The starting design is a helical minibinder that lays its second and third helices against the glycine cleavage system H protein of a Nitrospirota bacterium.

Target: MHPDDRKYHKEHTWAKISGNRALVGITDHAQGSLGDIVFIELPEVDSSVEVGVEVTEIESTKTTASVISPLSGTIIRINELLDDSPEIINEAPYDNGWIFELELLDAGEAEDMMDSSDYSRFVEEEED

Starting design: GFIELFKSLNAEQQQTIINVIERIIELIRLINSGKYSFIERRKFKKELRLWTRFYPKYLIRVSQ

Co-folded model of the target and the binder:
Amino acid sequence: MHPDDRKYHKEHTWAKISGNRALVGITDHAQGSLGDIVFIELPEVDSSVEVGVEVTEIESTKTTASVISPLSGTIIRINELLDDSPEIINEAPYDNGWIFELELLDAGEAEDMMDSSDYSRFVEEEED
Amino acid sequence: GFIELFKSLNAEQQQTIINVIERIIELIRLINSGKYSFIERRKFKKELRLWTRFYPKYLIRVSQ
Repeated sequence: MHPDDRKYHKEHTWAKISGNRALVGITDHAQGSLGDIVFIELPEVDSSVEVGVEVTEIESTKTTASVISPLSGTIIRINELLDDSPEIINEAPYDNGWIFELELLDAGEAEDMMDSSDYSRFVEEEED
Repeated sequence: GFIELFKSLNAEQQQTIINVIERIIELIRLINSGKYSFIERRKFKKELRLWTRFYPKYLIRVSQ
């Protein structure tokens, strides 16, 4: 189930937007596909990121995967709990498993993101 | 023993064990290669600790 209080990107990241800030993580679909997540390199606070660009990588038992930013902005906060406990992403991808928070450069970029129902349809079509 | 456990696992579980062992070996190689700075090796060592912590927990999980 994908919460309807946030937006989704085709690279399987989500953004929970509040004002000019967004909390970012990977979707439940993404964490399920990755298997057990064992390591994530956290990005640096104050880094600038662009929509569609890799922010960092996740190492899992199945593969290495890129975390693609769904929006452009500056990283203002990171989830330091993931440094020692990356499995939180598996356990709660939409809650405690957030990865970084952005101060948005262009909040209008959210208009290009999918809502929950669009993302559910996207995932179903991708798997077929 | 380990061999009996491994043979009892499904293909996905067997591949997981292989992947974990391979990543551990690769990290050891990177750390000992002489190619990386102190800071870079520190990052590899952190990842290695997490994989070596994960592996025994995984073996317990699949043995139940």

Nothing here is measured in a lab: every structure and outcome is a computed prediction.

At the centre, binder Trp51 and Phe54 rest on the target around Val38 and Thr61. Around them, binder Arg23, Lys43, Lys46, Arg53 and Arg61 form salt bridges with target Glu59, Glu41, Asp83, Asp84 and Asp36, respectively. All mutations are in the binder, and each design is compared with its parent, the best design so far.

Does the R23K+F54M+R61K design bind the target more tightly than the parent?

No, it is predicted to bind far less tightly. In the parent, the arginines pair with target Glu59 and Asp36, and Phe54 covers target Asp36, Val38 and Thr61. The mutant has no reliable placement, which suggests that preserving charge and hydrophobicity is not enough, though no single mutation can be blamed.

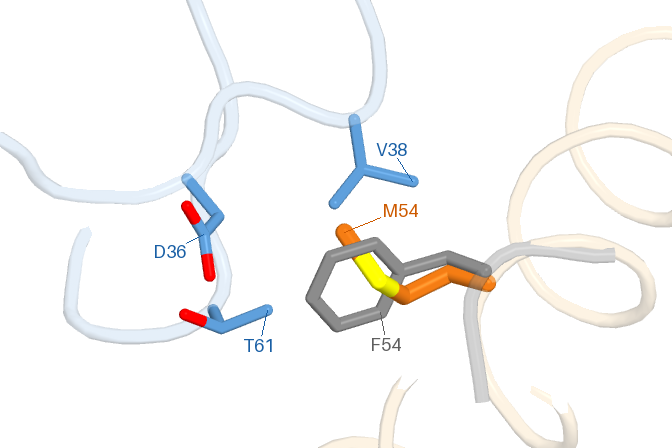
F54M, with the old side chain in gray, the new one in orange, and target Asp36, Val38 and Thr61 in blue. Only one of the repeated predictions is pictured each time, with dashes for its possible hydrogen bonds; a bond that most other predictions lack is treated as absent in the text.

Does the W51V design bind less or more avidly than the parent?

Far less avidly, by prediction. The tryptophan spreads across target Val38, Glu59, Ser60 and Thr61. A small, branched valine probably cannot cover that surface, and no convincing complex emerges.

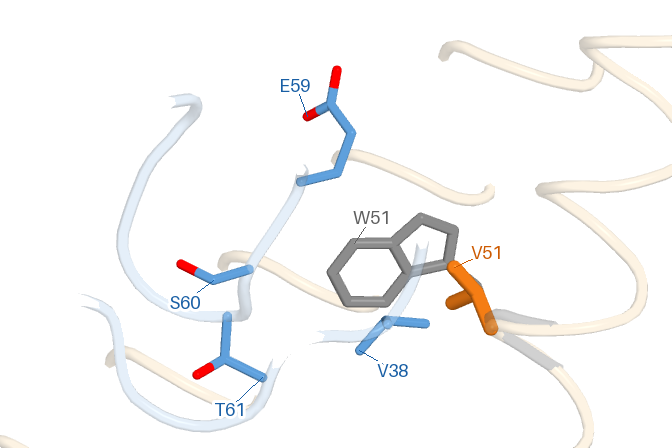
W51V laid onto the parent's pose, beside target Val38, Glu59, Ser60 and Thr61.

Which binds more tightly, the N19H design or the parent?

The N19H design, by a large predicted margin. On the binder's second helix, Asn19 hydrogen-bonds to the backbone of target Thr61. Histidine bonds to the backbone of target Ser60 instead and lies against Thr61, so the ring may help by combining polar contact with packing. Binder Leu50 also shifts from target Asp84 to Phe39. This design becomes the parent.

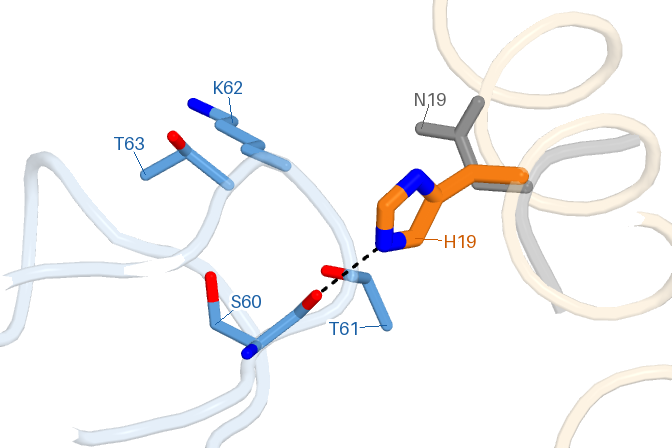
N19H beside target Ser60, Thr61, Lys62 and Thr63.

Does E12L+H19G+K43G enhance binding?

No, it sharply reduces predicted binding. The mutations remove salt bridges to target Lys62 and Glu41 along with the histidine's contacts, and the binder's position becomes uncertain. The glycines may also loosen its helices.

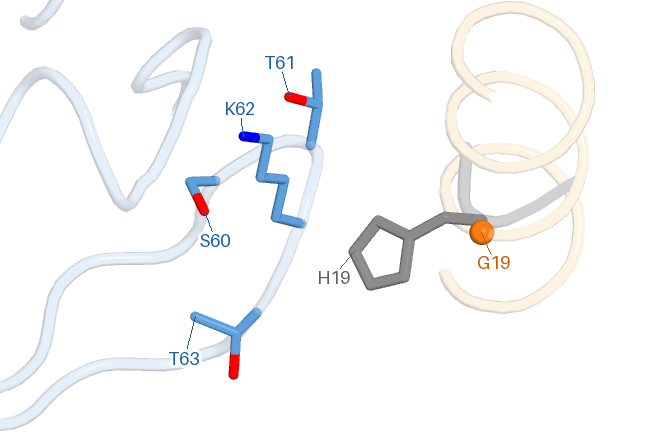
H19G laid onto the parent's pose, near target Ser60 and Thr61.

Is L50D+W51R+R53Y a favourable change for binding?

No, it is computed to be highly unfavourable, with no dependable binding mode. Charged side chains replace the leucine and tryptophan that cover target Val38 and its neighbours, and the arginine that bonds to target Asp84 is gone. Burying charge on a partly nonpolar patch is one plausible cost.

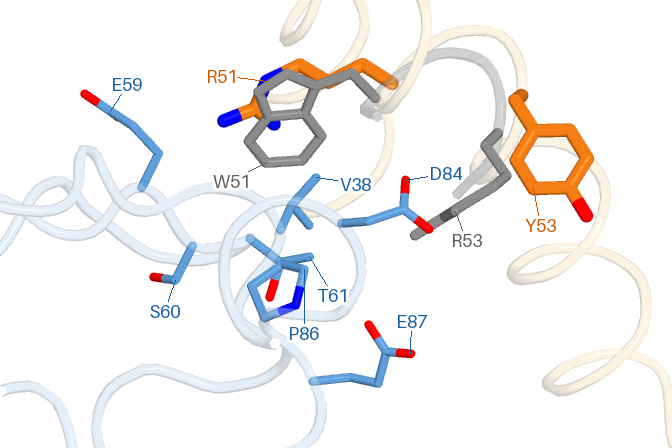
R53Y and W51R on the parent's pose, with target Val38, Glu59, Thr61 and Asp84.

Weaker or stronger: the binder with T52S?

Weaker, in the prediction. Neither side chain at this third-helix position keeps in contact with the target, so the contacts do not explain the loss.

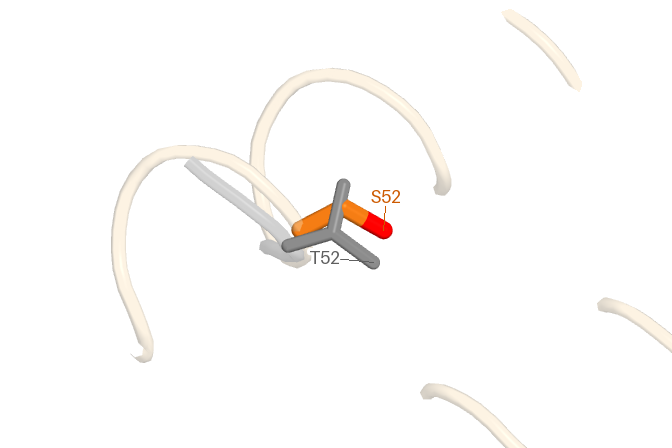
T52S, with no target residue close enough to draw.

Does the R23I design hold the target more tightly than the parent?

No, its modelled hold is far looser. Isoleucine cannot replace the arginine's salt bridge to target Glu59 and finds no lasting contact of its own. Binder Trp51 gains a hydrogen bond to that glutamate, but binder Glu12 and His19 lose their bonds to target Lys62 and Ser60. Position 23 seems to need a polar group facing the acid.

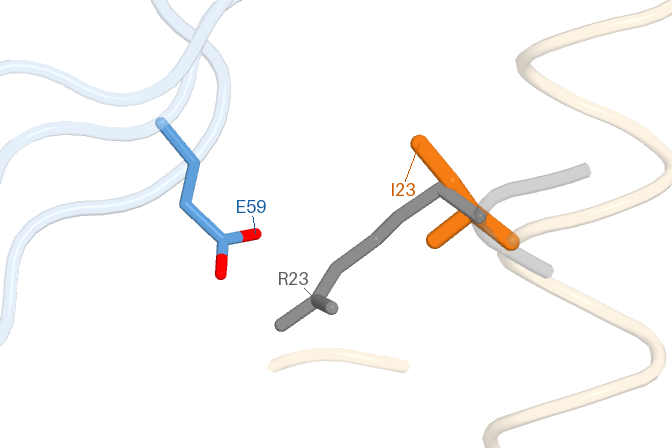
R23I beside target Glu59.

Is binding less or more avid with E12T+R23L+L50E?

It is expected to be far less avid, and the binder finds no clear seat. The side chains that pair with target Lys62 and Glu59 are replaced, and an acid takes the leucine's place over target Val38 and Phe39. Any of these could contribute.

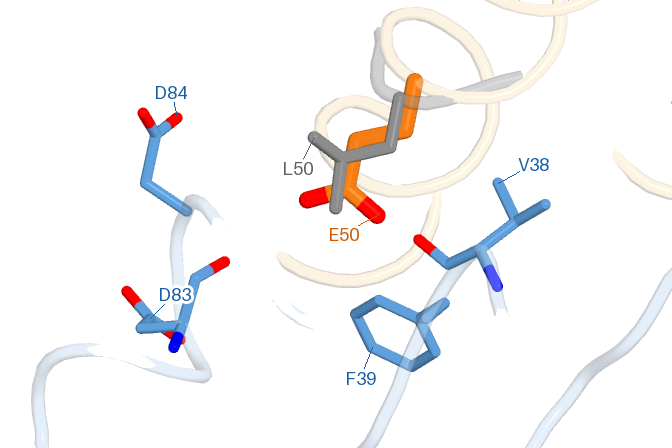
L50E on the parent's pose, with target Val38, Phe39, Asp83 and Asp84.

Between H19F+V20A+K43V and the parent, which binds more tightly?

The parent, by a wide computed margin. Phenylalanine keeps a ring but cannot make the histidine's hydrogen bond to target Ser60, and valine cannot pair with target Glu41. Binder Val20 has no consistent target contact to lose. With the mutant's placement unresolved, the cause stays open.

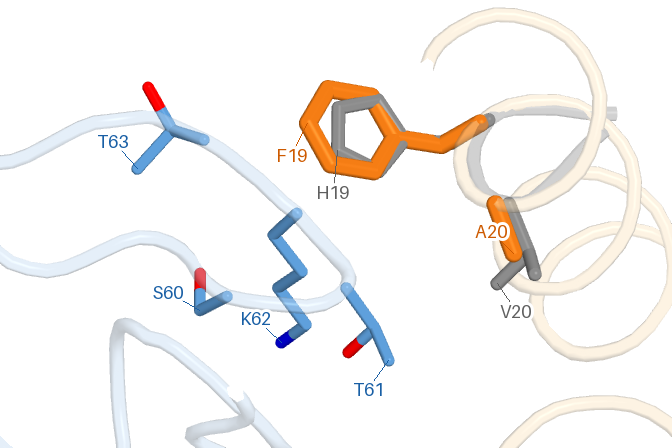
H19F and V20A on the parent's pose, near target Ser60 through Thr63.

Does E12D+L50D+W51Y improve binding?

No, predicted binding falls steeply, and no trustworthy complex forms. The acid facing target Lys62 is shortened, a charge replaces the leucine on target Val38 and Phe39, and the central ring shrinks. Poorer coverage of the nonpolar patch is a likely part of the loss.

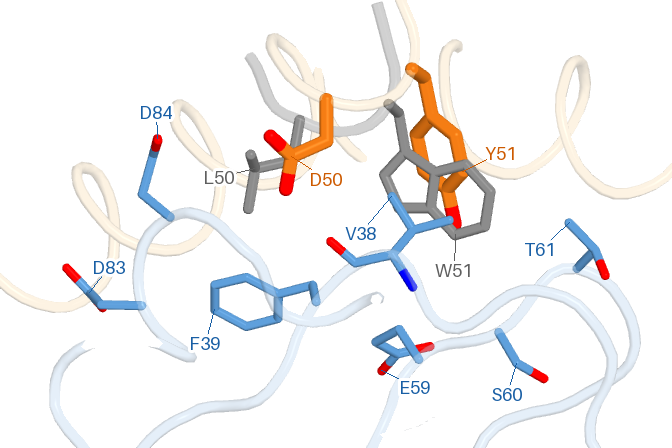
W51Y and L50D on the parent's pose, with target Val38, Phe39, Glu59 and Asp84.

Is L50M favourable for binding?

No, it is predicted to be strongly unfavourable. Methionine keeps the leucine's contacts with target Val38 and Phe39 and also reaches target Asp84 and Pro86. The added contacts do not explain the drop, though a longer, more flexible chain may fit less snugly.

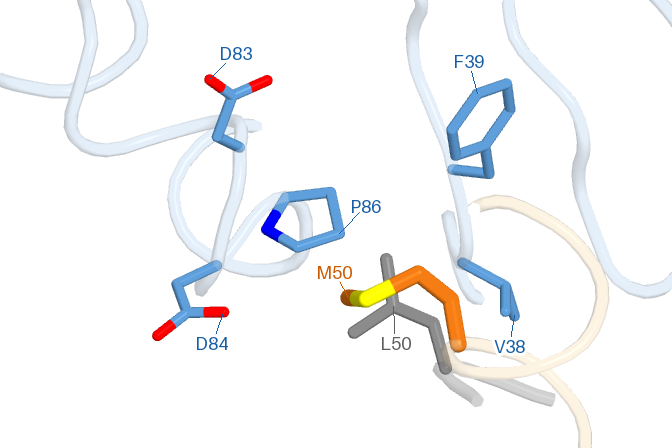
L50M among target Val38, Phe39, Asp83, Asp84 and Pro86.

Is the binder weaker or stronger with K43L+W51Q+R53S?

Much weaker, as modelled, and without a settled position on the target. It gives up salt bridges to target Glu41 and Asp84 as well as the broad tryptophan ring. The result agrees with W51V but does not separate these losses.

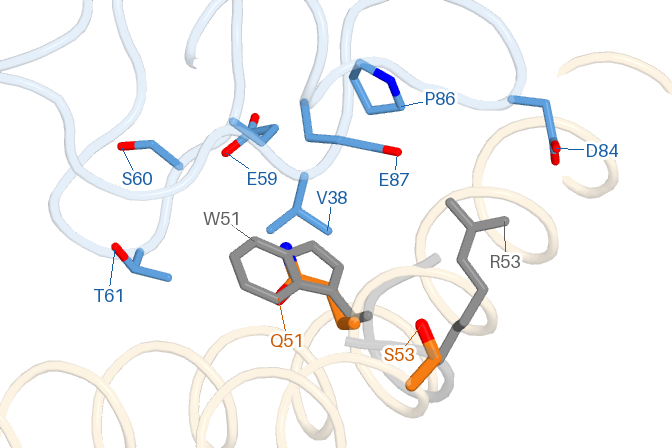
W51Q and R53S on the parent's pose, with target Val38, Glu59, Thr61 and Asp84.

Does the R29E design bind more tightly than the parent?

No, it is predicted to bind about as tightly. Binder position 29 has no steady contact with the target before or after, which probably explains why it tolerates a charge reversal. The parent is kept.

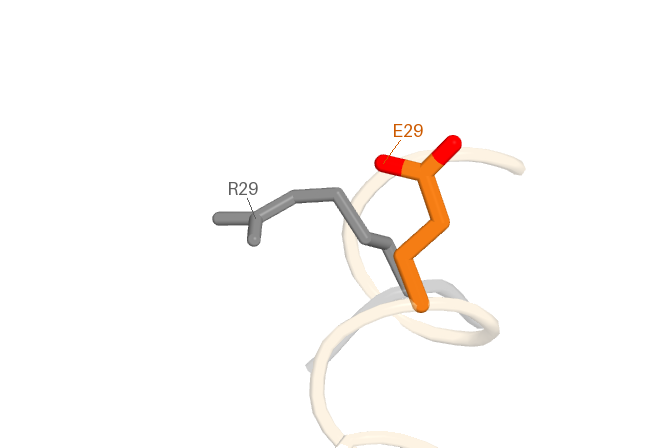
R29E, with no target residue near enough to show.

Does the R23H+K43V+E47K design bind less or more avidly?

More avidly, by prediction. In the parent, binder Glu47 lies on target Phe39, close to the like charge of target Glu59. Lysine keeps that packing and forms a salt bridge with the glutamate, while binder His23 hydrogen-bonds to it in place of the arginine's salt bridge. Binder Val43 only grazes target Phe39 and Glu41, giving up an ion pair.

Elsewhere, binder Arg49 now pairs with target Asp84, binder Trp51 hydrogen-bonds to target Glu59, and binder His19 loses its bond to target Ser60. Turning repulsion into attraction could explain the gain, but this design does not isolate it. All three mutations pass into the new parent.

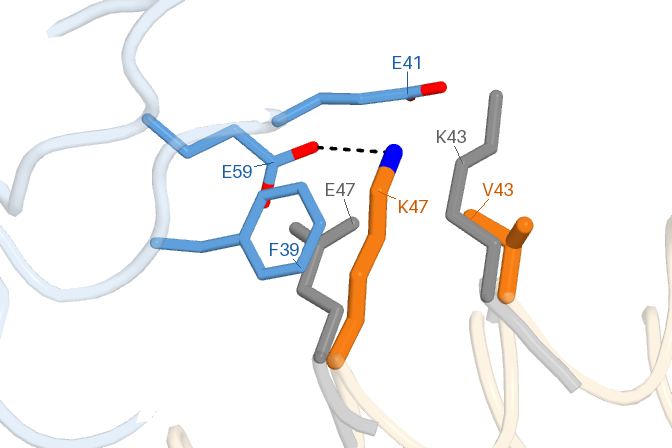
E47K and K43V beside target Phe39, Glu41 and Glu59.

Which is the tighter binder, the H19N design or the parent?

Neither; their predictions look equivalent. The histidine's packing on target Thr61 is traded for a hydrogen bond to that residue's backbone. Histidine's earlier advantage apparently depends on context, perhaps on the bond to target Ser60 that this parent lacks. The binder keeps His19.

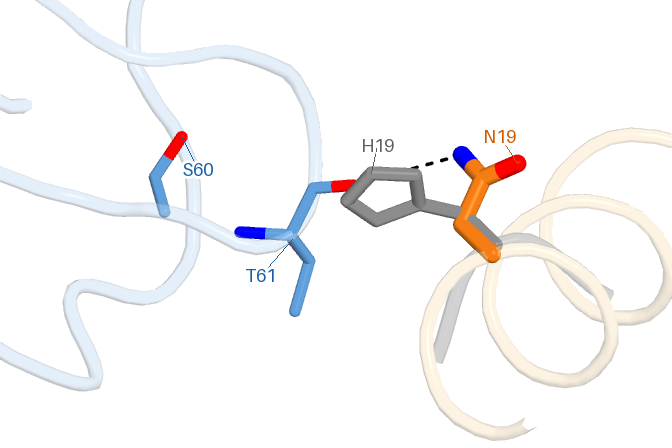
H19N beside target Ser60 and Thr61.

Does V43L+K47E+R49K enhance binding?

No, it greatly reduces modelled binding. Binder Glu47 again brings a negative charge near target Glu59, Lys49 fails to keep the arginine's bridge to target Asp84, and Leu43 makes no lasting contact. Binder Glu12 also parts from target Lys62. Renewed repulsion is a reasonable suspect, though it comes with other changes.

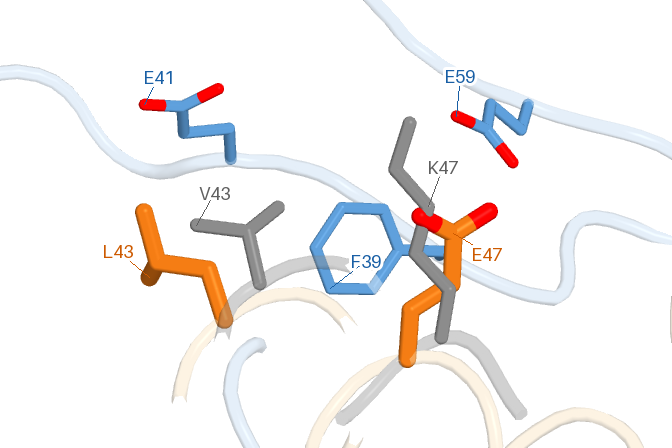
K47E and V43L beside target Phe39, Glu41 and Glu59.

Is H23R a favourable change?

It is predicted to be neutral, so the binder keeps His23. A salt bridge to target Glu59 replaces the hydrogen bond. Taken with R23I, this suggests that a polar partner for the glutamate matters more than a full positive charge at this position.

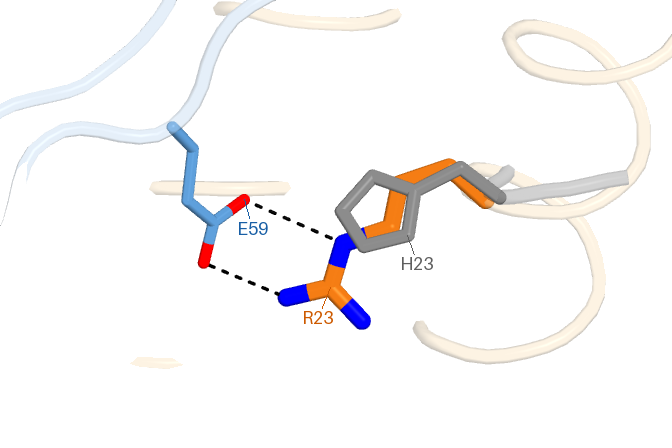
H23R beside target Glu59.

Weaker or stronger: the binder with V43K?

Neither, by prediction, and the valine stays. Lysine recovers its packing and salt bridge with target Glu41, while binder Glu12 loses its bridge to target Lys62. Since undoing either R23H or K43V changes little, E47K is the likeliest source of their joint gain.

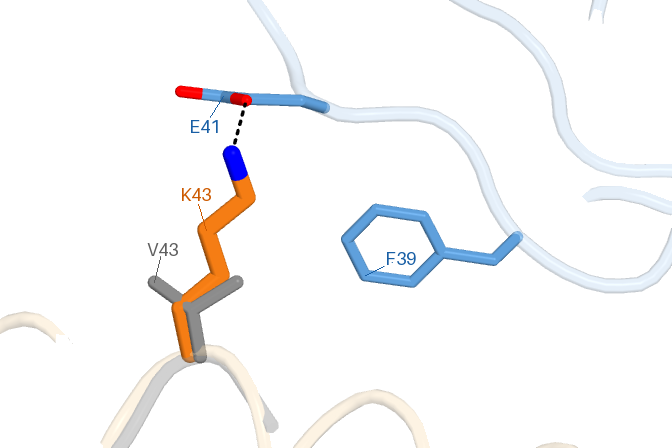
V43K beside target Phe39 and Glu41.

Does the L50Y design bind more tightly than the parent?

No, it is expected to bind far less tightly. Where leucine rests on target Phe39, tyrosine also touches target Val38, Asp83 and Pro86 and hydrogen-bonds to the Asp83 backbone. However, binder Glu12 and Arg49 lose their salt bridges to target Lys62 and Asp84. The bulky ring may nudge the binder out of its preferred fit.

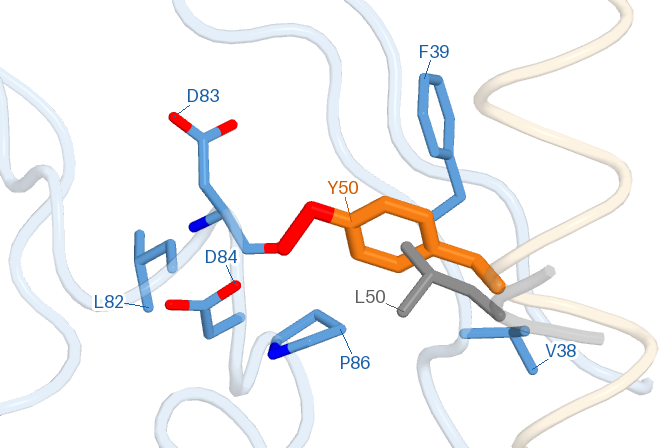
L50Y among target Val38, Phe39, Asp83, Asp84 and Pro86.

The best design overall carries N19H+R23H+K43V+E47K. It is predicted to bind far better than the starting design, with a confidently modelled interface.

Final design: GFIELFKSLNAEQQQTIIHVIEHIIELIRLINSGKYSFIERRVFKKKLRLWTRFYPKYLIRVSQ

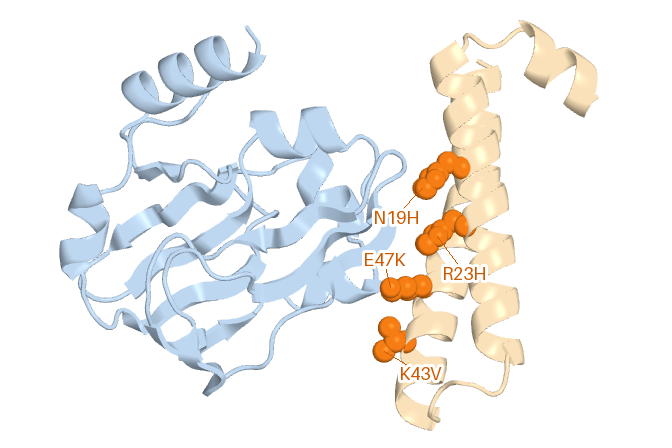
The final complex, with the target in pale blue, the binder in pale orange and the side chains that differ from the start as orange spheres.

What does this target want from a binder?

The predictions favour a closely fitted hydrophobic centre on the binder's third helix: tryptophan at 51 across target Val38 and Glu59 through Thr61, and leucine at 50 on target Phe39. Binder Phe54 extends this patch, though its role is never tested alone.

Around that centre, they favour side chains that complement the target's acids. Lysine at binder position 47 and histidine or arginine at 23 suit target Glu59, while binder Lys46, Arg49, Arg53 and Arg61 meet target Asp83, Asp84 and Asp36. Binder position 19 suits histidine, with asparagine doing as well in the final setting, and 43 accepts valine or lysine.

The predictions argue against an acid at binder position 47 or 50, a nonpolar residue at 23, a smaller side chain at 51 and serine at 52. They also disfavour methionine and tyrosine at 50, even though both touch more of the target than leucine does.